Side-chain changes in an antibody Fv against a PTS sugar transporter subunit

The target was the PTS sugar transporter subunit IIBC from Schaalia.

Target sequence: MEKEIAQALVDGLGGASNIAEIESCMVRIRVEVHNPLKVNDDALRVGPVIALVRVDEVIQIVAGEASEELAAHMLQLCKAQEENLSSVTAPRHAS

Starting Fv, with the heavy and light chains each numbered sequentially: VH: QVQLKESGPGILQPSQTLSLTCSFSGFSISASGFGASWIRQPSGKGLEWLAHITWEDEETYNPSLKSRLKISKDTSNNQVFLKITSVDTADTATYYCVQYPFYYWGQGTSVTVSS VL: DIVLTQSPGSLAVSLGQRATISCRASESVELYDLDVLHWYQQKPGQPPKLLIYRATKRASGIPDRFSGSGSRTDFTLTINPVEADDVATYYCQQHVNLRYTFGAGTKLEIK

Structure prediction before any mutation:
Amino acid sequence: MEKEIAQALVDGLGGASNIAEIESCMVRIRVEVHNPLKVNDDALRVGPVIALVRVDEVIQIVAGEASEELAAHMLQLCKAQEENLSSVTAPRHAS
Amino acid sequence: QVQLKESGPGILQPSQTLSLTCSFSGFSISASGFGASWIRQPSGKGLEWLAHITWEDEETYNPSLKSRLKISKDTSNNQVFLKITSVDTADTATYYCVQYPFYYWGQGTSVTVSS
Amino acid sequence: DIVLTQSPGSLAVSLGQRATISCRASESVELYDLDVLHWYQQKPGQPPKLLIYRATKRASGIPDRFSGSGSRTDFTLTINPVEADDVATYYCQQHVNLRYTFGAGTKLEIK
């Protein structure tokens, strides 16, 4: 449930390759992206998300109490993609 | 790759309406997060913001000039427009369009209002 | 609207020394915990070029001798060391309410 929402948020932000930093801040998920024009606002309006705020390349997703858990899942998804790209010669384990 | 190009009349006479066009290429101006401003600079002077428009059609204006300004866009032709009514010699300047969020500036178009 | 006051209006600095340019806002330029304050460099006959965005972050291709600092109402652009190529006019700019204002500019010269 939360992992599916987190994947939708990563995809709506333009995918893991478009995400530079993720941070939770109280009731918000603060995401710095490389290209703000790849961010699809409608795709981010899922689950507990009640508002979006854009300040230049920083996208803030207001998800209330869910913000910390979703940010953690989003970070895990981004790190998993980064590890897959850097470990081309090594066998992978299902997570 | 984003490119911006301003176009305008070059020379006007007082009381006419100045019409400016900014043409964008490389992406759609309907994209979420897009914004554009018009900014002018008289020769040897500072920068003066005129108007801004967002992908959601929110419009903001320099309050000292608001009664004479209209910003608009045409997403099917990927263009942003500015009109300035009742021009005077004080409107002589280089006019720039500027893309938000990356802050790309066009090369500018020179406008002279001469009597 | 938010008024940006730059100081000094002009500045002469020896090559290799530090230049410091101030921008003071009449109200906070903070939006959702982010300072919406930017610095531009403009050379004669050219459009302005973004140097620093959101007070402290360097734009792509900008050397690290350019740095921004400050928050809310008081901001500083620092050029250290100053090089001959830095002769230009520098502007601060904010857009907190989608209403853009610029400082009057600071001309940097080599003495």
């Amino acid at each position: 449930m939360e992992k599916e929402i987190a994947q939708a948020l990563v995809d709506g932000l333009g995918g893991a390759s478009n995400i530079a930093e993720i941070e939770s801040c109280m009731v918000r998920i603060r995401v710095e992206v490389h290209n703000p024009l790849k961010v699809n606002d409608d795709a981010l309006r899922v689950g507990p998300v009640i508002a979006l705020v854009r300040v230049d390349e920083v996208i803030q997703i207001v998800a209330g109490e869910a913000s910390e858990e979703l940010a953690a899942h989003m970070l895990q998804l981004c790190k998993a993609q980064e590890e897959n790209l850097s470990s081309v010669t090594a066998p992978r384990h299902a997570s | 790759q984003v490119q911006l190009k301003e176009s305008g009349p070059g020379i006007l006479q007082p009381s006419q309406t100045l019409s400016l066009t900014c043409s964008f290429s490389g992406f759609s101006i309907s994209a979420s997060g897009f914004g554009a401003s018009w900014i002018r600079q008289p020769s040897g002077k500072g920068l003066e913001w005129l108007a801004h428009i967002t992908w959601e059609d929110e419009e903001t204006y320099n309050p000292s000039l608001k009664s004479r300004l209209k910003i608009s866009k045409d997403t099917s032709n990927n263009q942003v427009f500015l009109k300035i009514t009742s021009v005077d010699t004080a409107d002589t300047a280089t006019y720039y369009c500027v893309q938000y969020p990356f802050y790309y500036w066009g090369q500018g178009t020179s406008v002279t209002v001469s009597s | 609207d938010i008024v940006l006051t730059q100081s000094p209006g002009s500045l002469a600095v020896s090559l290799g020394q530090r230049a410091t340019i101030s921008c003071r806002a009449s109200e906070s330029v903070e939006l959702y915990d982010l300072d919406v304050l930017h610095w531009y460099q403009q050379k004669p006959g050219q459009p302005p070029k973004l140097l620093i965005y959101r007070a402290t972050k360097r734009a792509s291709g900008i050397p690290d001798r350019f740095s921004g600092s400050g928050s809310r109402t008081d901001f500083t652009l620092t050029i250290n060391p100053v090089e001959a190529d830095d002769v230009a006019t520098y502007y601060c700019q904010q857009h907190v309410n989608l209403r853009y204002t610029f400082g009057a500019g600071t001309k940097l010269e080599i003495k």

All structures and outcomes described here were predicted by computation, and none was measured in an experiment.

1. The predicted outcome of heavy S32->D for engagement of the target was an improvement. In CDR-H1, serine had rested against target D41. Aspartate kept that contact and added a hydrogen bond to the D41 backbone, which apparently outweighed the cost of bringing two negative charges together. This variant became the baseline, the best design so far and the reference for the next change.

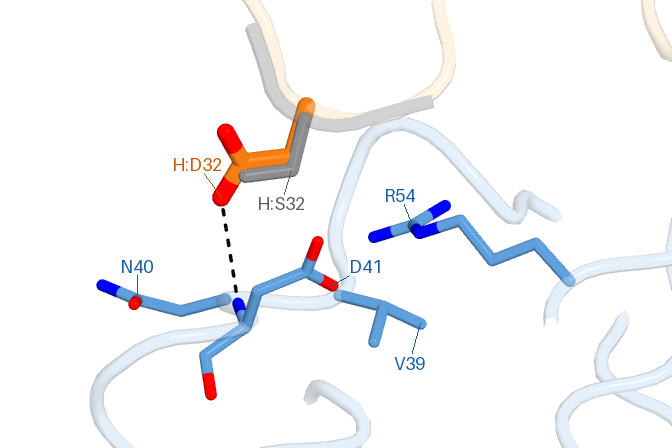
Heavy S32->D is shown with the old side chain in gray, the new one in orange, and target V39, N40, D41 and R54 in blue. Only one of the repeated predictions is pictured each time, with dashes for its possible hydrogen bonds; the text counts only contacts that most of the models share.

2. Computed binding affinity following heavy F102->L turned out higher. In the baseline, this CDR-H3 phenylalanine only grazed target H34, whereas leucine settled against target P36. A smaller aliphatic side chain may have fitted the start of the target helix better than a flat ring. The change was kept.

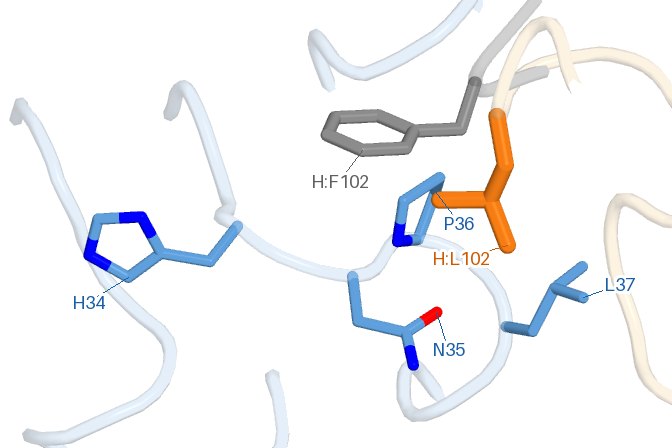
Heavy F102->L is shown beside target H34, N35, P36 and L37.

3. The prediction for light H95->G read as a probable loss in affinity. The CDR-L3 histidine had lain against target D56 and hydrogen-bonded to it, while glycine made no lasting contact, presumably depriving the carboxylate of a useful partner. Heavy W55 also parted from target R54, and light K57 lost a salt bridge to target E21. Histidine was retained.

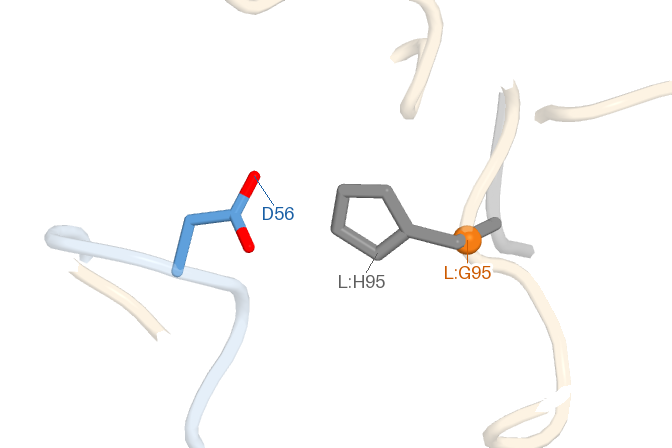
Light H95->G is shown with target D56.

4. For modelled engagement of the target, heavy F27->I brought an improvement. Both side chains at this CDR-H1 position packed against target L37, but with isoleucine present, heavy F34 reached L37 as well. The smaller residue may have let the loop close more snugly around the leucine. Although the salt bridge from light K57 to target E21 was lost, this variant became the baseline.

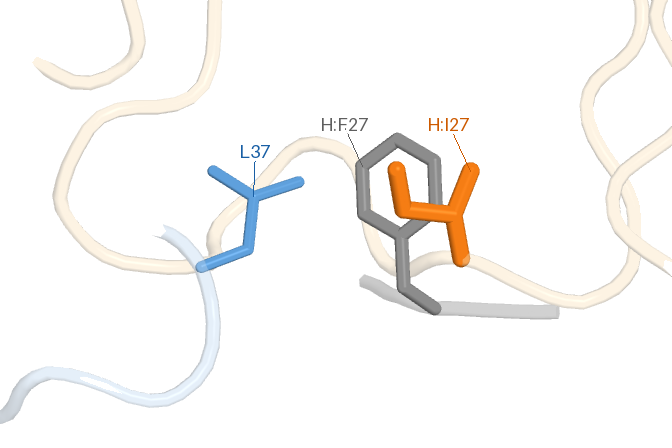
Heavy F27->I is shown next to target L37.

5. Predicted affinity after heavy D32->F came out lower. Phenylalanine spread across target N40, D41 and D42 and removed the close pairing of like charges, but it gave up the hydrogen bond to the D41 backbone. A nonpolar ring on so polar a patch was probably a poor exchange for that bond. Aspartate stayed.

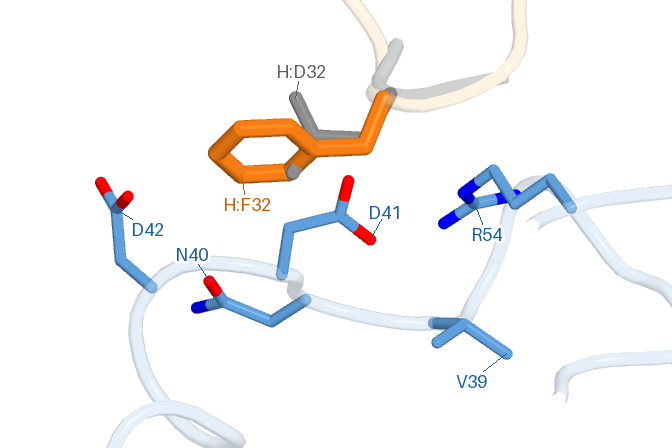
Heavy D32->F is shown among target V39, N40, D41, D42 and R54.

6. The computed verdict on heavy P101->I was a probable large loss in affinity. The CDR-H3 proline had touched both target P36 and D56, spanning the helical and loop parts of the site. The variant could not be placed on the target with confidence, so its contacts were unknown. A bulky, beta-branched side chain may have been hard to accommodate there, and the change was dropped.

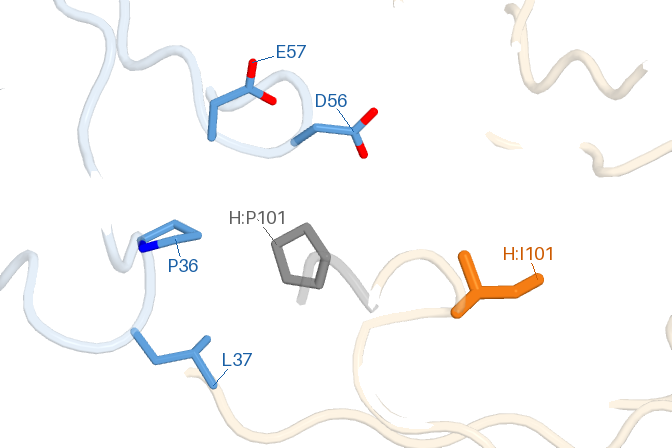
Heavy P101->I is laid onto the earlier design's pose, with target P36, L37, D56 and E57.

7. The outcome of heavy Q99->E for predicted binding was a loss. At this CDR-H3 position, glutamine and glutamate alike only brushed target L37. Heavy A31 and P101 gained contact with that leucine, while heavy F34 lost it. The rearranged packing, or a new charge beside a hydrophobic patch, could have been responsible. The baseline stood.

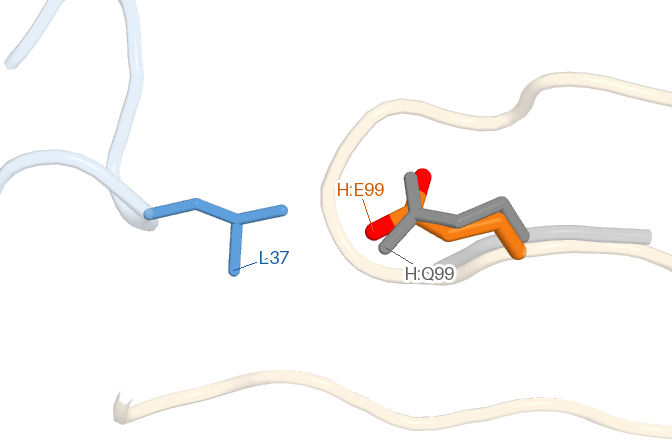
Heavy Q99->E is shown near target L37.

8. Modelled affinity following the reversion heavy L102->F turned out far lower. Both residues lay against target N35, P36 and L37, so their own contacts did not explain the difference. Elsewhere, heavy P101 gained contact with target L37, but heavy F34 left it, light R54 stopped packing against target E57, and heavy E56 approached the like-charged target D41. The ring may therefore have unsettled the wider interface. Leucine was retained.

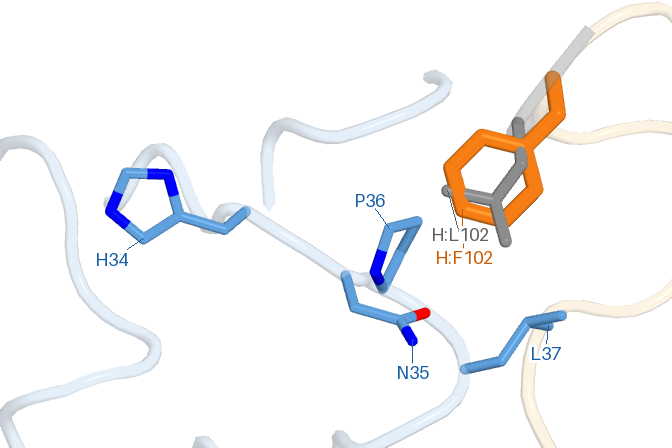
Heavy L102->F is shown with target H34, N35, P36 and L37.

9. The prediction for heavy Q99->M pointed to a likely loss in affinity. Methionine packed against target L37, which glutamine had hardly reached. Heavy A31 and P101 also met L37, and heavy D32 gained a backbone hydrogen bond with target R54. However, heavy F34 and L102 both lost their hold on L37, suggesting that the displaced contacts were worth more than their replacements. Glutamine stayed.

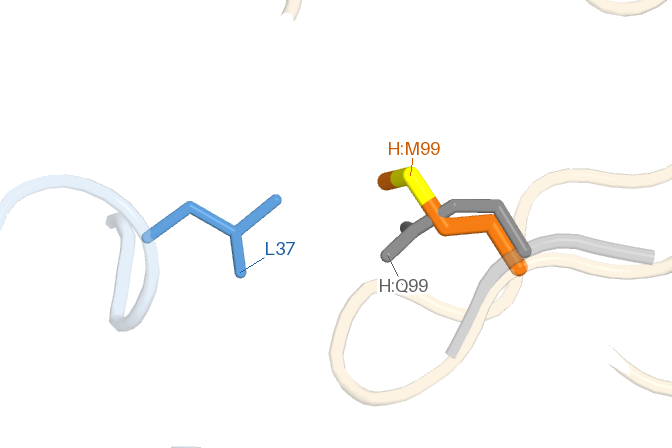
Heavy Q99->M is shown beside target L37.

10. For computed engagement of the target, heavy F34->M resulted in a loss. The CDR-H1 phenylalanine had pressed against target L37, whereas methionine only skimmed it, and heavy L102 lost contact with target N35. The rigid ring probably offered the target leucine a better surface than a flexible chain did. The change was not kept.

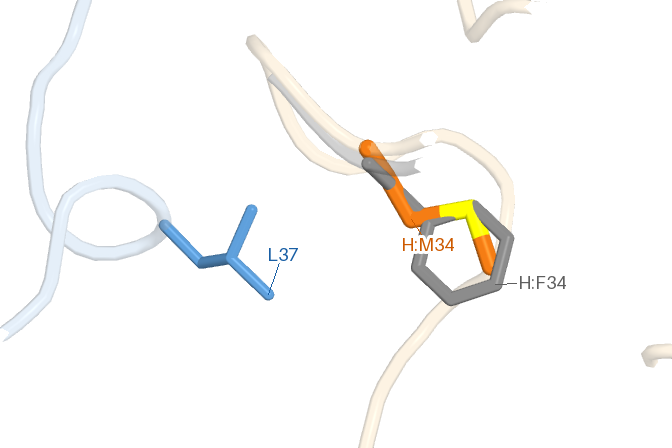
Heavy F34->M is shown with target L37.

11. Expected affinity following the reversion heavy D32->S turned out lower. Serine made only glancing contacts with target P36, L37, V39, D41 and R54. The hydrogen bond to the D41 backbone disappeared, as did the packing of heavy W55 against target R54. Together with the phenylalanine variant, this suggested that the bond mattered more than relief of charge repulsion. Aspartate remained in the baseline.

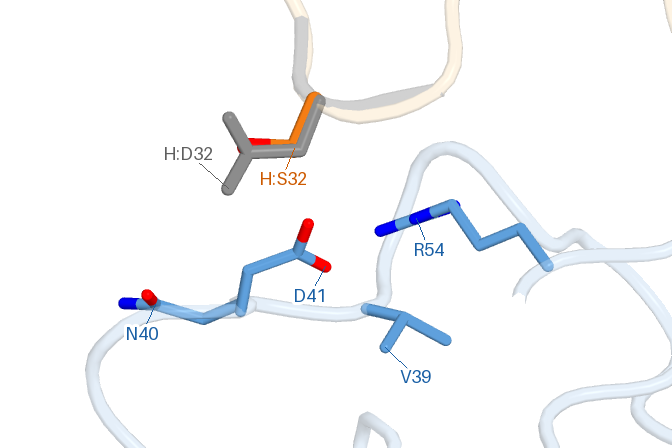
Heavy D32->S is shown among target V39, N40, D41 and R54.

12. The computed reading of light R54->Y was a probable steep fall in affinity. This CDR-L2 arginine had formed salt bridges with target E32 and E57 while lying against E57 and V58. No reliable bound arrangement emerged for the variant. Tyrosine carries no positive charge, so it presumably could not serve that acidic pair as arginine had. Arginine was retained.

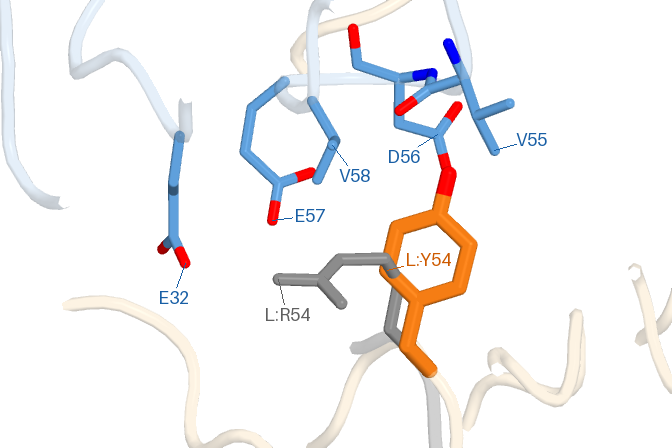
Light R54->Y is laid onto the earlier design's pose, with target E32, V55, D56, E57 and V58.

13. The outcome of heavy P101->N for predicted engagement was essentially no change. Asparagine preserved the contacts with target P36 and D56. Heavy Y103 gained packing against target D56 and a hydrogen bond to target E57, and light K57 paired with target E21, all without net benefit. The proline ring thus seemed dispensable, and isoleucine's difficulty more likely lay in its size or shape. The baseline kept proline.

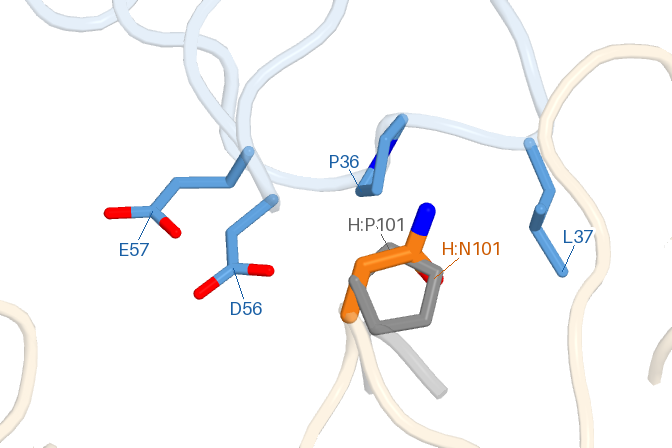
Heavy P101->N is shown with target P36, L37, D56 and E57.

14. Modelled affinity after light L31->Q came out higher. The CDR-L1 leucine had packed against target V55, which glutamine scarcely touched. Meanwhile, heavy Y100 came to rest on target D56 and hydrogen-bonded to its backbone, and heavy P101 reached target L37, though heavy L102 left target N35. The benefit was plausibly indirect, arising from a better seating of CDR-H3. The change was carried forward.

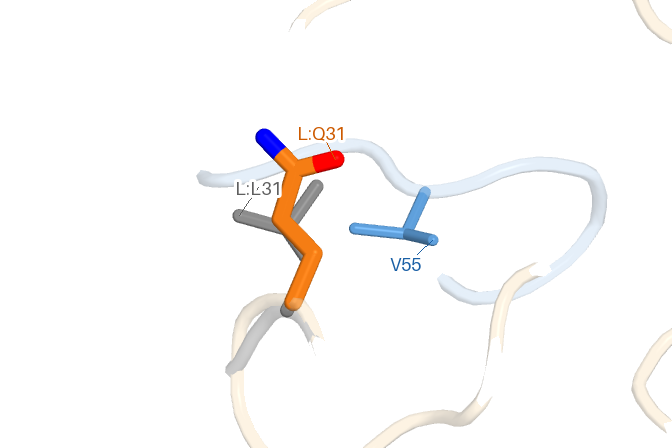
Light L31->Q is shown next to target V55.

15. The prediction for light V36->I indicated a probable loss in affinity. Valine in CDR-L1 had only brushed target V55 and D56, and the larger isoleucine made firmer contact with V55. Yet heavy P101 no longer packed against target L37, nor heavy Y103 against target D56. Added bulk beside V55 may have come at the expense of CDR-H3. Valine stayed.

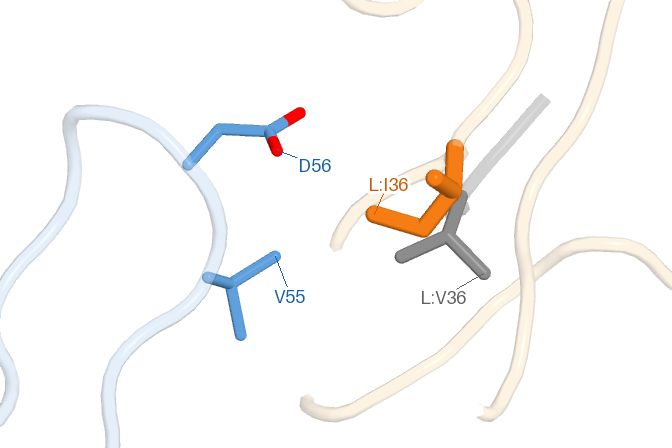
Light V36->I is shown beside target V55 and D56.

16. The computed outcome of light Y100->W for engagement of the target was an improvement. Neither aromatic residue at this CDR-L3 position held a persistent contact with the target, so the contacts did not explain the gain. The larger ring might have supported neighboring antibody loops, but that remained conjecture. The change was kept.

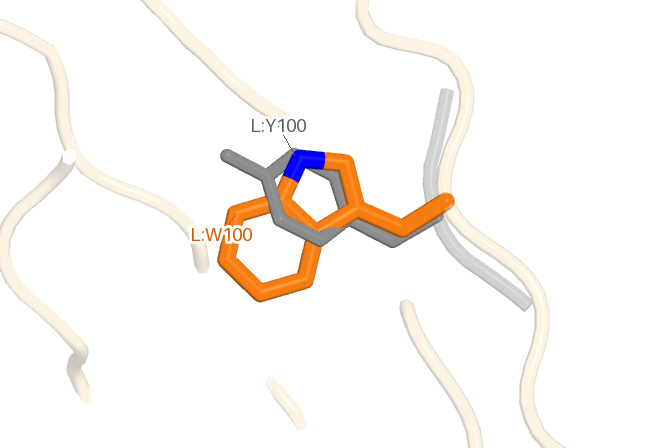
Light Y100->W is shown with no target residue close enough to be drawn.

The best design combined heavy F27->I/S32->D/F102->L with light L31->Q/Y100->W. It was predicted to bind far better than the starting Fv, and its interface was modelled with confidence.

Final sequence: VH: QVQLKESGPGILQPSQTLSLTCSFSGISISADGFGASWIRQPSGKGLEWLAHITWEDEETYNPSLKSRLKISKDTSNNQVFLKITSVDTADTATYYCVQYPLYYWGQGTSVTVSS VL: DIVLTQSPGSLAVSLGQRATISCRASESVEQYDLDVLHWYQQKPGQPPKLLIYRATKRASGIPDRFSGSGSRTDFTLTINPVEADDVATYYCQQHVNLRWTFGAGTKLEIK

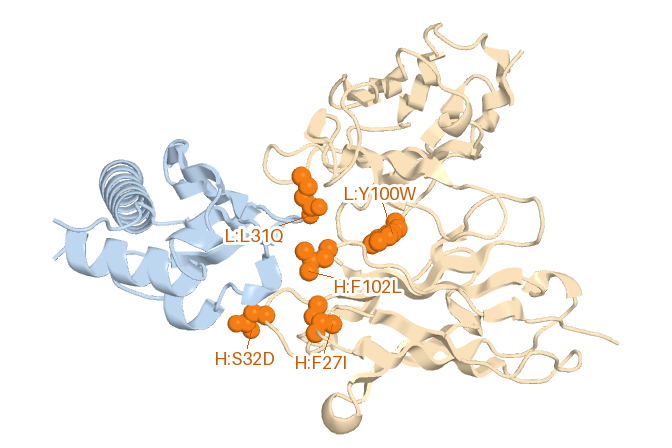
The whole final complex is shown with the target in pale blue, the binder in pale orange, and side chains that differ from the start as orange spheres.

Around target P36 and L37, the predictions favored aliphatic side chains, heavy I27 and L102, over phenylalanine, along with a compact proline or asparagine at heavy 101. Heavy F34 was preferred to methionine, although its contact with L37 did not persist in the final model. At target D41, they favored the backbone hydrogen bond from heavy D32 despite the like charges.

Target D56 was best served by hydrogen-bonding rings, with heavy Y100 and Y103 and light H38 and H95 surrounding it in the final model. Positive charge suited the neighboring acids: light R54 paired with target E32 and E57, and light K57 with E32. Other contacts were present but never varied, including light D33 with target R30, light Y32 and L34 on target V53, V55 and V58, and heavy W55 on target R54. Away from firm contact, glutamine was favored at light 31 and tryptophan at light 100.

The predictions weighed most strongly against isoleucine at heavy 101, phenylalanine at heavy 102 and tyrosine in place of light R54. They also disfavored removing the light H95 side chain, replacing heavy Q99 with glutamate or methionine, and enlarging light V36. Overall, they favored preserving the fit around target L37 and D56 over adding local packing that disturbed it.